# Mutational analysis of a minibinder against a MarR-family regulator

The target is a MarR-family transcriptional regulator from Corynebacterium.

Target sequence: MESIVMMCPMESKFVTDVSSSFCSEMLFSSLVNAQICAWSKIDKAAKIVPGMNAARYLILQNILHHPEGLGVTGLARIQRITDGAASKLCERLESIGLVIRKRLEKDKRRQVIMVTPEGRAAFEEARTHVDEATTQFFSSLTTEEHLQLIDMLRRLSCGEENIDPKGDK

Starting binder sequence: MDKEILDKLIDALADDIDSAIKYLRDLRKKGYSSSEIYQIIEAALGDQYWFFFYYIFFGSDDQ

Computed backbone of the complex, before any changes:
Amino acid sequence: MESIVMMCPMESKFVTDVSSSFCSEMLFSSLVNAQICAWSKIDKAAKIVPGMNAARYLILQNILHHPEGLGVTGLARIQRITDGAASKLCERLESIGLVIRKRLEKDKRRQVIMVTPEGRAAFEEARTHVDEATTQFFSSLTTEEHLQLIDMLRRLSCGEENIDPKGDK
Amino acid sequence: MDKEILDKLIDALADDIDSAIKYLRDLRKKGYSSSEIYQIIEAALGDQYWFFFYYIFFGSDDQ
Repeated sequence: MESIVMMCPMESKFVTDVSSSFCSEMLFSSLVNAQICAWSKIDKAAKIVPGMNAARYLILQNILHHPEGLGVTGLARIQRITDGAASKLCERLESIGLVIRKRLEKDKRRQVIMVTPEGRAAFEEARTHVDEATTQFFSSLTTEEHLQLIDMLRRLSCGEENIDPKGDK
Repeated sequence: MDKEILDKLIDALADDIDSAIKYLRDLRKKGYSSSEIYQIIEAALGDQYWFFFYYIFFGSDDQ
């Protein structure tokens, strides 16, 4: 209730005329800065594990969430990255032994990406550090603020309604 | 669109995020406009890394 009073009618009237776009700009800027801060902390946490960083961690996480196998095109769609970026990231993971490519017998045109035992071990070790970093990052918020923030961000987000890892009909 | 620039950005990201951000900052120093850098990020990396654009033009530069 006090925050509503701090936006009092006199300041709200003048601020609404000038500040409606200013408040939107501040909100947008705040969202981007928070993402940058969170990403930086997650990246530092993942880098504790040799051969890992935030980009590689997210790729491995998505592949592991698709145990039937995930093709490069399916990965690109899930990650919202280009096919070229997905392919290069996977090439780098393959070169350090964390993933392999495997051709499916039923669809020989398609390769799926599988996490190696070494890749799973590296991912699990990194996850320990990443989970700690994300917990610490959000620790300044109360439990109720966490729930409110989740709800607000869900209402703002574009849905990931249907993800087909094969990318075929 | 300059394929060499796109490939170099993709390669830098594959190394790590700091390398990708450094490469984009170098493009800015060479005089690429904000519109050009946005198009480069979208074409090379896609939507996931759009926040690199904001980090370079509107975020803290004191990293």

All structures described here are computed models, and all binding outcomes are predictions drawn from them rather than measurements.

## Binder helices 3 and 4 against target Thr82 and Phe28–Trp39

The first variant combines L13M, L45V and F51Q. In the starting design, which serves as the initial template, binder Leu13 grazes target Leu89, Leu45 forms a backbone-to-backbone hydrogen bond with target Thr82, and Phe51 rests against target Gln35 and Trp39. The combined change is predicted to hurt binding severely. No reliable bound arrangement emerges, and the template is kept. Trading an aromatic ring for a polar amide beside target Trp39 is a plausible cause, but the three effects cannot be separated.

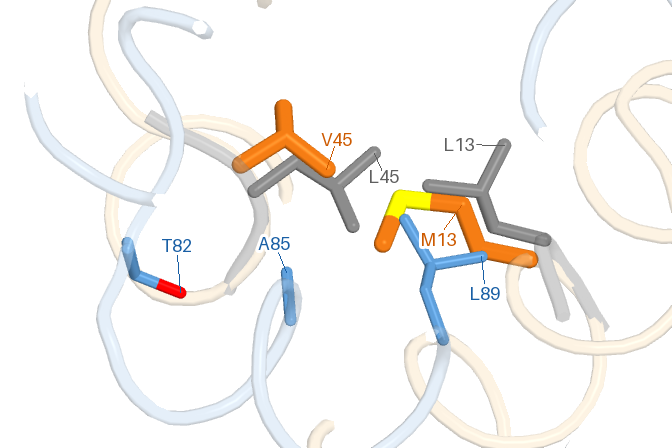
L45V and L13M near target Thr82, Ala85 and Leu89, with old side chains in gray, new ones in orange and target residues in blue. In every panel, a dashed line is a polar contact in that particular model; the text follows the consensus of the predictions, so the two can differ.

The next variant carries A43S, L45H and Y55W. Binder Ala43 brushes target Thr82, Leu45 bonds to that residue's backbone, and Tyr55 lies against target Ile36. In silico, this variant's affinity declines sharply relative to the template. The binder cannot be placed with confidence, and the mutations are discarded. A polar histidine may suit position 45 poorly, or tryptophan may be too bulky beside target Ile36.

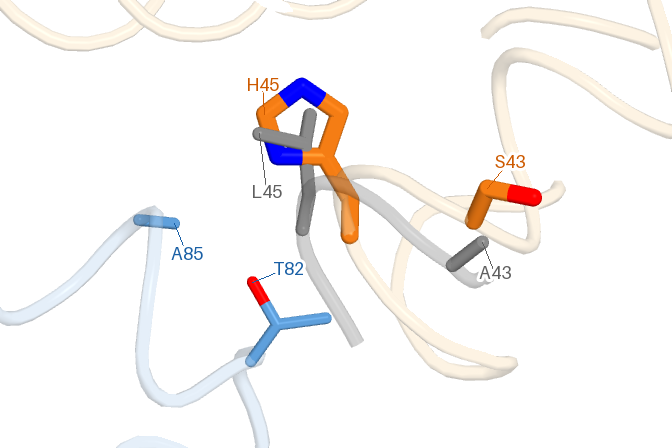
L45H and A43S beside target Thr82 and Ala85.

W50T and Y54F both alter binder helix 4. Trp50 contacts target Phe28, while Tyr54 lies across target Phe28, Ser29 and Val32 and hydrogen-bonds to the serine. Once the pair is introduced, the modeled interaction with the target strengthens greatly, and this variant becomes the template. Binder Thr50 makes no lasting target contact, Phe54 keeps the packing with target Phe28 and Val32, and binder Tyr55 gains a hydrogen bond to the backbone of target Ile36. Removing the large indole may let the helix settle better, although neither mutation is tested alone.

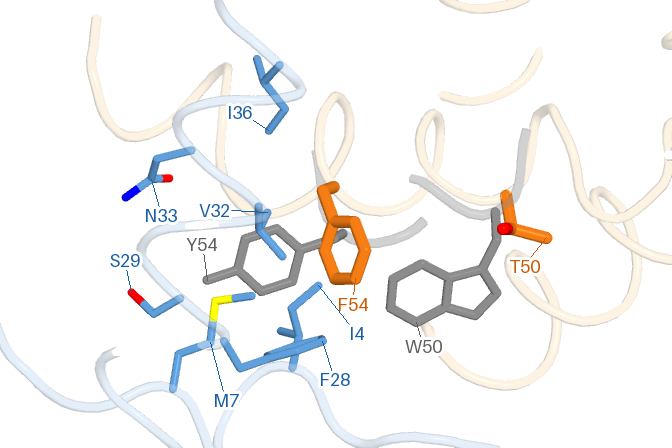
Y54F and W50T with nearby target residues, including Phe28, Ser29, Val32 and Ile36.

## The target's Arg80–Thr82 loop and its surroundings

D47E lengthens an acidic binder residue whose backbone hydrogen-bonds to that of target Arg80. For this variant, predicted binding persists essentially unchanged, and the template stands. Glu47 keeps the backbone bond and adds both packing and a salt bridge with target Arg80. An ion pair between flexible side chains may repay little more than the cost of ordering them and displacing their water.

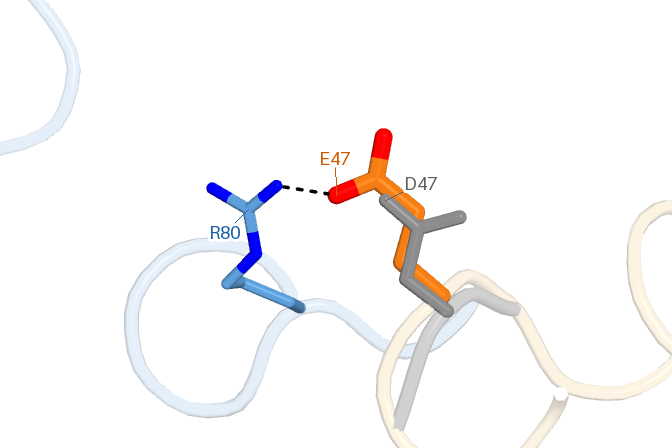
D47E beside target Arg80.

L45N places a small amide at the binder position that pairs its backbone with target Thr82. With L45N, the binder's computed hold on the target loosens drastically. The model yields no dependable complex, so leucine stays. Asparagine could in principle make the same backbone bond, which suggests that leucine's nonpolar bulk and shape help position the end of binder helix 3. That reading also fits the earlier variants containing valine or histidine here.

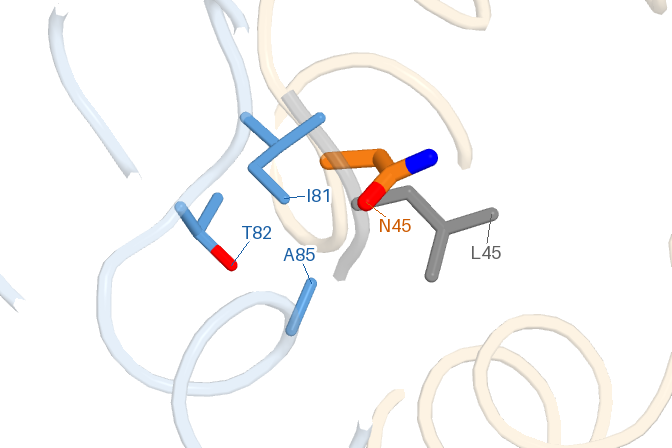
L45N near target Ile81, Thr82 and Ala85.

D11A, I17L and F58T affect three different binder helices. Asp11 forms a salt bridge with target Lys88, Ile17 sits against target Trp39 and Ala55, and Phe58 only skims target Val32. The triple change is expected to hurt binding badly. It gives no credible docking arrangement and is dropped. The removed charge, the altered branching beside target Trp39 and the loss of an aromatic ring could each contribute.

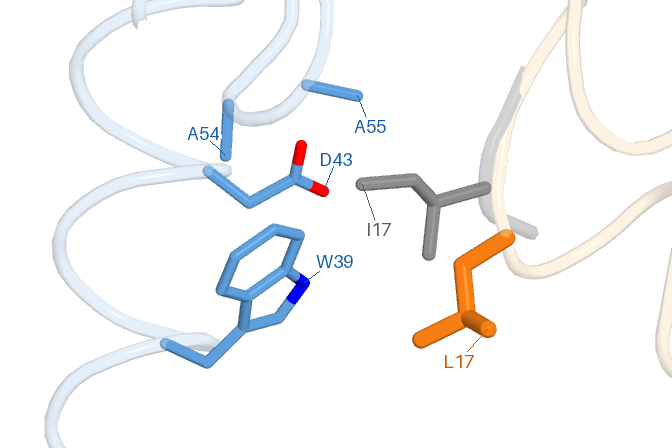
I17L among target Trp39, Asp43, Ala54 and Ala55.

F52L replaces a ring in binder helix 4 that has no persistent contact with the target. In silico, the variant's affinity improves over the template, and Leu52 is carried forward. The leucine has no persistent target contact either, so direct contacts do not explain the gain. An adjustment in the binder's own packing is one possibility.

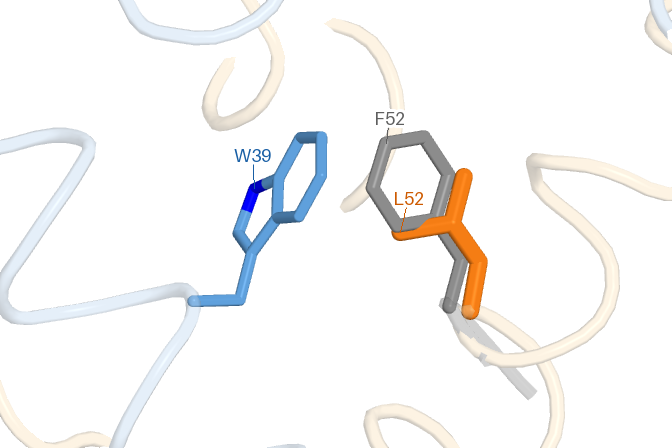
F52L shown with target Trp39.

E42K reverses the charge of a binder residue that lightly touches target Thr82, and G59Q adds a side chain at a loop position with no regular target partner. Once both are introduced, the predicted interaction remains about the same, and neither is retained. Binder Lys42 still only brushes target Thr82, and Gln59 finds no partner. Their marginal involvement in the interface probably accounts for the tolerance.

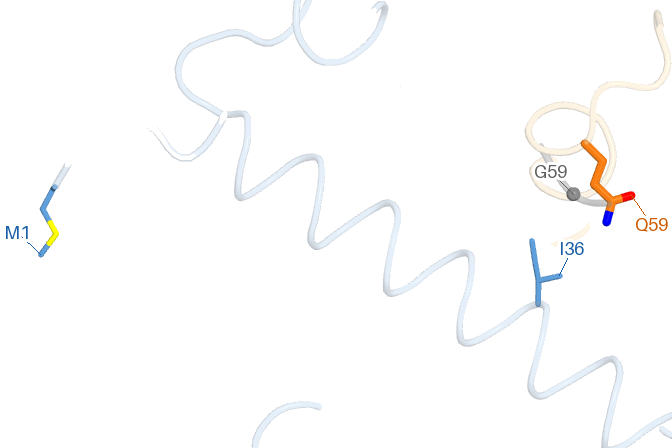
G59Q shown with target Met1 and Ile36.

Another variant joins S34D, D47E and I56M. Binder Ser34 and Ile56 have no stable target contacts, whereas Asp47 in the current template engages target Arg80 through packing, a salt bridge and the backbone bond. For this variant, modeled binding deteriorates markedly, and the template is unchanged. Glu47 keeps both polar links but not the packing. Binder Met56 now reaches target Ile36, and binder Leu52 and Tyr55 meet target Trp39 and Val32, respectively. Meanwhile, binder Gln48 shifts from target Ile81 to Arg80, and binder Phe54 leaves target Phe28 and Val32. Because D47E alone is neutral in the earlier template, S34D or I56M more likely drives this apparent displacement of helix 4.

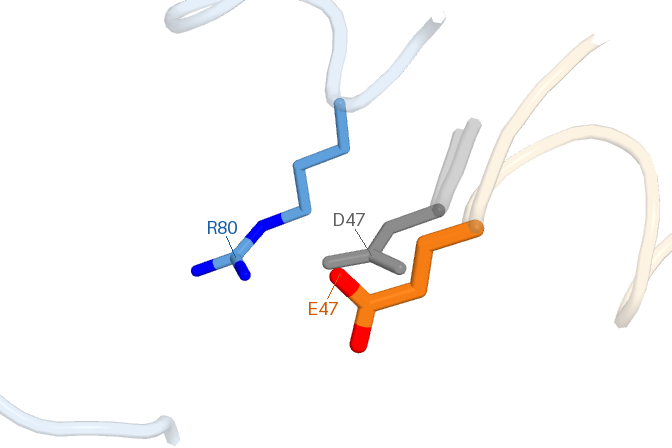
The D47E mutation of the triple variant beside target Arg80.

## Contacts with target Asp43, Lys47 and the Trp39–Ile81 surface

D18N is tested together with D47E. Binder Asp18 forms a salt bridge with target Lys47 but also lies near the like-charged target Asp43, and binder Asp47 engages target Arg80 as before. With this pair, the binder's predicted hold is essentially unchanged, so the template remains. Asn18 only grazes target Lys47, Glu47 preserves the contacts with target Arg80, and binder Asp16 now lies close to target Asp43. Neutralizing position 18 removes an attraction and a repulsion together, and the two may roughly cancel.

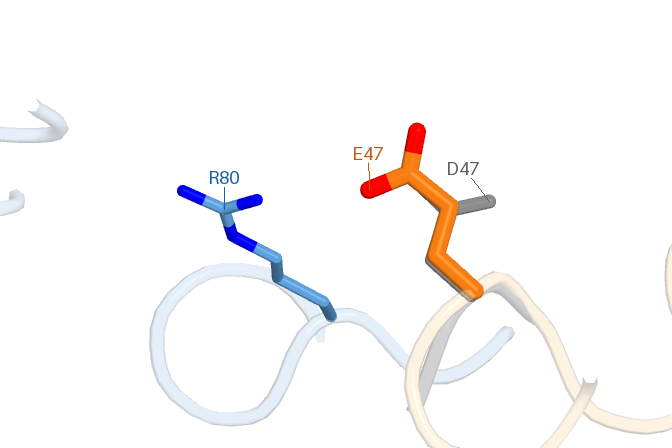
D47E, from the variant that also carries D18N, beside target Arg80.

D18E and A44E introduce two glutamates. Binder Asp18 faces target Asp43 and Lys47, and Ala44 hydrogen-bonds through its backbone to target Thr82. The double change is computed to hurt binding substantially. No well-defined complex forms in the model, and both mutations are set aside. Since D18E preserves the charge, crowding by a larger, charged residue at position 44 seems the likelier cause, though this variant does not isolate it.

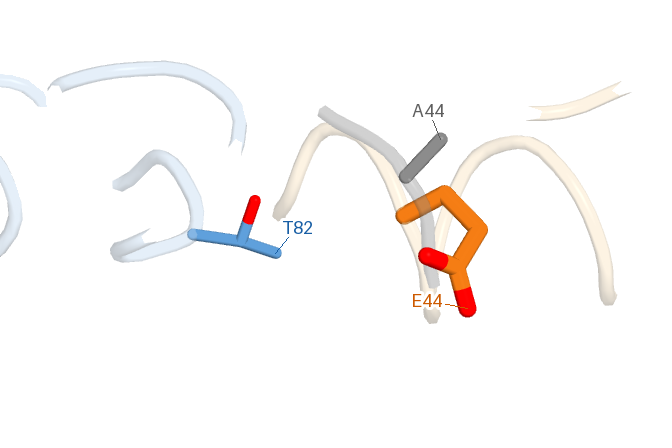
A44E next to target Thr82.

Q48M, F54Y and Q63I are introduced together. Binder Gln48 pairs its backbone with target Arg80 and leans on target Ile81, Phe54 contacts target Phe28 and Val32, and the terminal Gln63 has no consistent partner. In silico, affinity improves over the template, and all three mutations are carried forward. Met48 keeps the backbone bond and nestles against target Trp39, Gln79, Arg80 and Ile81. Tyr54 packs as the phenylalanine does, without recovering the hydrogen bond to target Ser29, and Ile63 stays unengaged. A flexible, nonpolar methionine suits the space between an indole and an aliphatic side chain, which offers a likely explanation, but the gain belongs to the set.

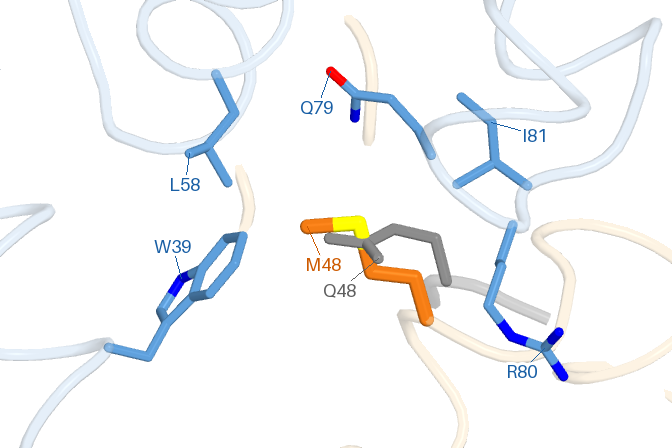
Q48M among target Trp39, Leu58, Gln79, Arg80 and Ile81.

D18Y and M48Q alter the binder aspartate paired with target Lys47 and the methionine spanning target Trp39 and Gln79–Ile81. Once they are introduced, the computed interaction weakens, and the template is retained. Tyr18 makes only glancing contact with target Ser40, Asp43 and Lys47, while binder Asp16 takes over both the salt bridge and the proximity to target Asp43. Gln48 still contacts target Arg80 and Ile81 but not Trp39 or Gln79. The result is consistent with a benefit from methionine's broader packing, although D18Y may share the responsibility.

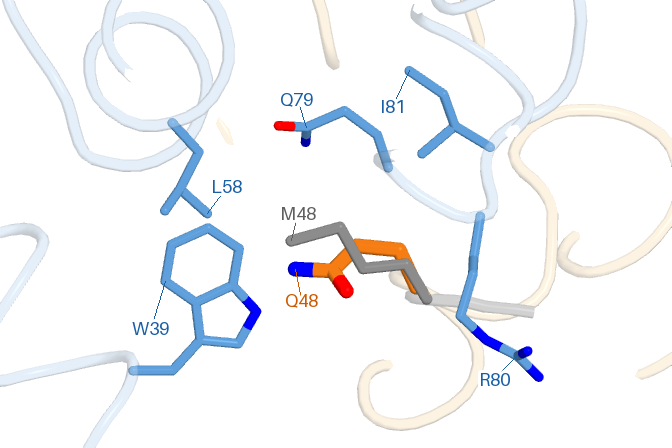
M48Q with target Trp39, Leu58 and Gln79–Ile81.

F51Q, now on its own, removes the binder ring that rests on target Gln35 and Trp39. For this variant, predicted binding deteriorates steeply, and phenylalanine is kept. Gln51 holds no steady contact with the target. Binder Tyr54 also loses target Phe28 and Val32, and binder Met48 loses target Gln79. New contacts from binder Leu52 to target Trp39 and from binder Tyr55 to target Val32 do not compensate. Phe51 thus appears to anchor helix 4 and set the position of its neighbors.

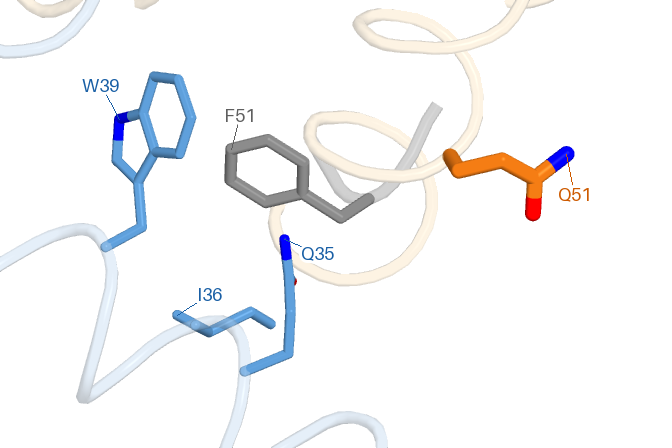
F51Q facing target Gln35, Ile36 and Trp39.

## Helix ends and loops of the binder

A14M, A44Q and G46T enlarge three small binder residues. Ala14 bonds through its backbone to target Arg56 and fits against target Lys88 and Leu89. Ala44 bonds to target Thr82, and Gly46 skims the target's Arg80–Thr82 loop. With these mutations, the binder's modeled hold loosens dramatically. Its placement becomes uncertain, and the variant is not pursued. Small residues probably allow the close approach that backbone hydrogen bonds need, though any of the three mutations could be responsible.

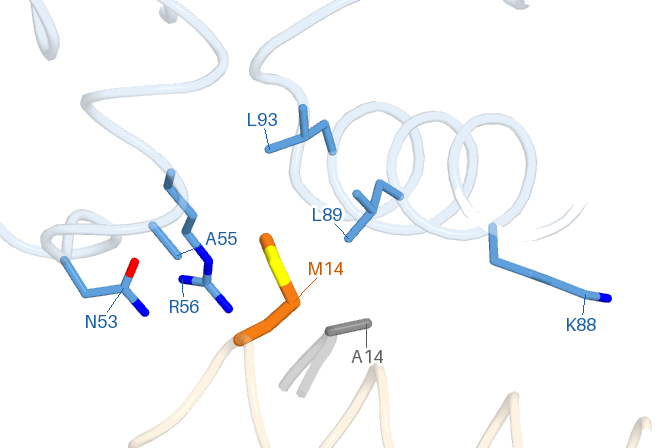
A14M with surrounding target residues, including Asn53, Arg56, Lys88 and Leu89.

F58D puts a negative charge at the end of binder helix 4, where Phe58 has no sustained target contact in the current template. The change is predicted to hurt binding greatly and is not adopted. Asp58 likewise stays unengaged, and binder Asp16 gains a salt bridge with target Lys47. These contacts do not account for the loss. The ring may instead support the binder's own fold.

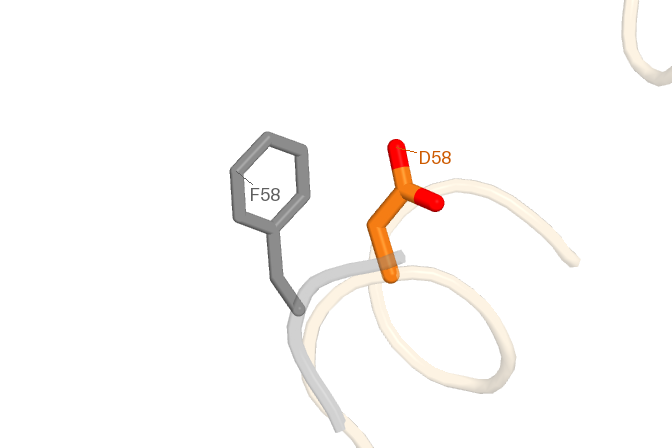
F58D, with the old binder laid onto the new pose and no target residue near enough to be drawn.

D16H alters the loop between binder helices 1 and 2, where Asp16 makes only faint contact with target Lys47 and Asn53. In silico, the variant's affinity falls far below that of the template. No trustworthy pose is available, and aspartate stays. The faint original contacts explain little. Aspartate often caps the start of a helix, so it may organize the turn that presents binder Ile17 and Asp18 to the target.

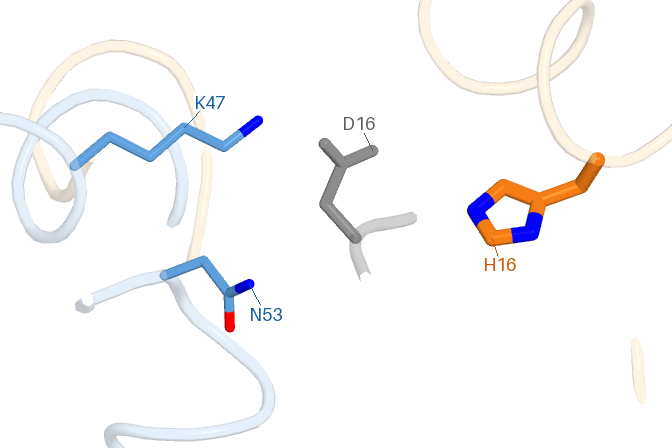
D16H near target Lys47 and Asn53, with the variant laid onto the template's pose.

F58K places a positive charge at binder Phe58, which lacks a regular target partner. Once it is introduced, the predicted interaction weakens severely, and the template is kept. Lys58 gains no stable contact. Binder Tyr49 loses target Trp39, and binder Phe51 loses target Gln35 and Trp39, while binder Leu52 and Tyr55 pick up target Trp39 and Val32, respectively. Both charges fare poorly at position 58, as does the earlier combination containing threonine. The shared problem is therefore probably the loss of a hydrophobic ring that helps keep helix 4 in place.

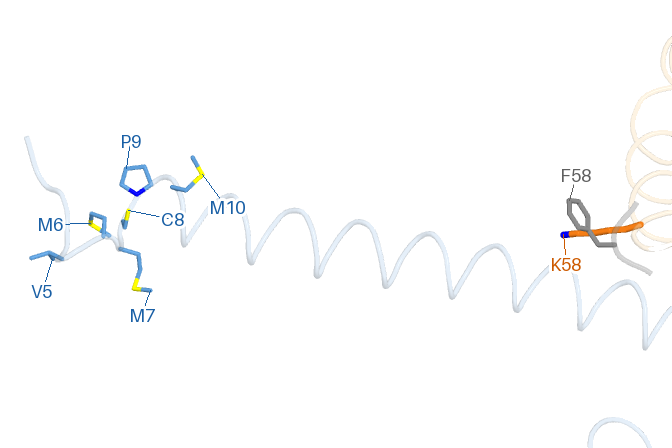
F58K shown with target residues Val5 through Met10.

A44L adds nonpolar bulk to the binder alanine whose backbone bonds to target Thr82. For this variant, binding is expected to deteriorate sharply. The model finds no convincing bound position, and alanine is retained. Together with the variants containing glutamate or glutamine here, this single mutation suggests that the limit at position 44 is size rather than polarity.

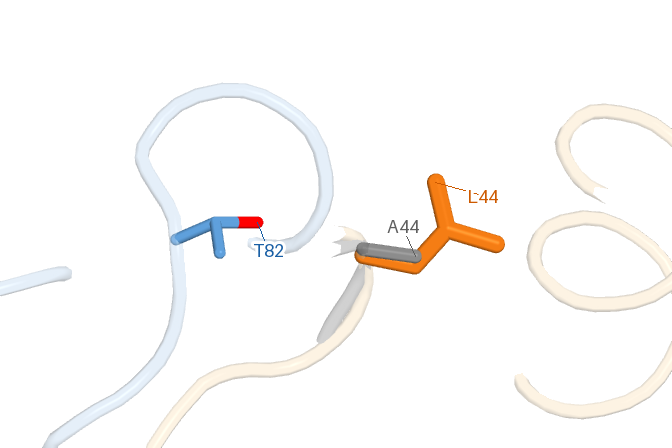
A44L next to target Thr82.

## The interface as a whole

The best design overall is the template produced by Q48M, F54Y and Q63I. It differs from the start by Q48M, W50T, F52L and Q63I, since position 54 returns to tyrosine. Its interface is modeled with confidence, and its predicted binding is far better than that of the starting design.

Final binder sequence: MDKEILDKLIDALADDIDSAIKYLRDLRKKGYSSSEIYQIIEAALGDMYTFLFYYIFFGSDDI

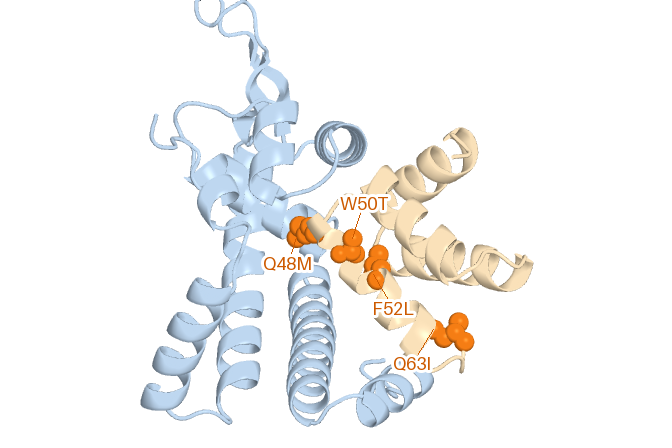
The whole final complex, with the target in pale blue, the binder in pale orange and side chains that differ from the start as orange spheres.

The predictions favor a binder that lays a largely hydrophobic face of helix 4 across target Phe28, Val32, Ile36, Trp39 and Ile81. Phenylalanine at binder position 51 has the most direct support, and Tyr49, Tyr55 and either tyrosine or phenylalanine at 54 complete the aromatic surface. Methionine at 48 and the smaller threonine at 50 each belong to a favorable combination, while leucine is preferred to phenylalanine at 52 on its own.

Around this face, the models favor close backbone hydrogen bonds from binder positions 44, 45, 47 and 48 to the target's Arg80–Thr82 loop, with a small alanine at 44 and leucine at 45. The best design also keeps binder Ala14 and Asp15 bonded to target Arg56, binder Ile10 and Asp11 against target Lys88, and binder Ile17 against target Trp39, although none is tested individually. Binder position 47 accepts either acidic residue, and the salt bridge from position 18 appears dispensable.

The predictions argue against bulk at binder position 44 and against polar replacements at 45 or 51. They also favor keeping binder Asp16 and Phe58, which hardly touch the target but may hold the contacting residues in place.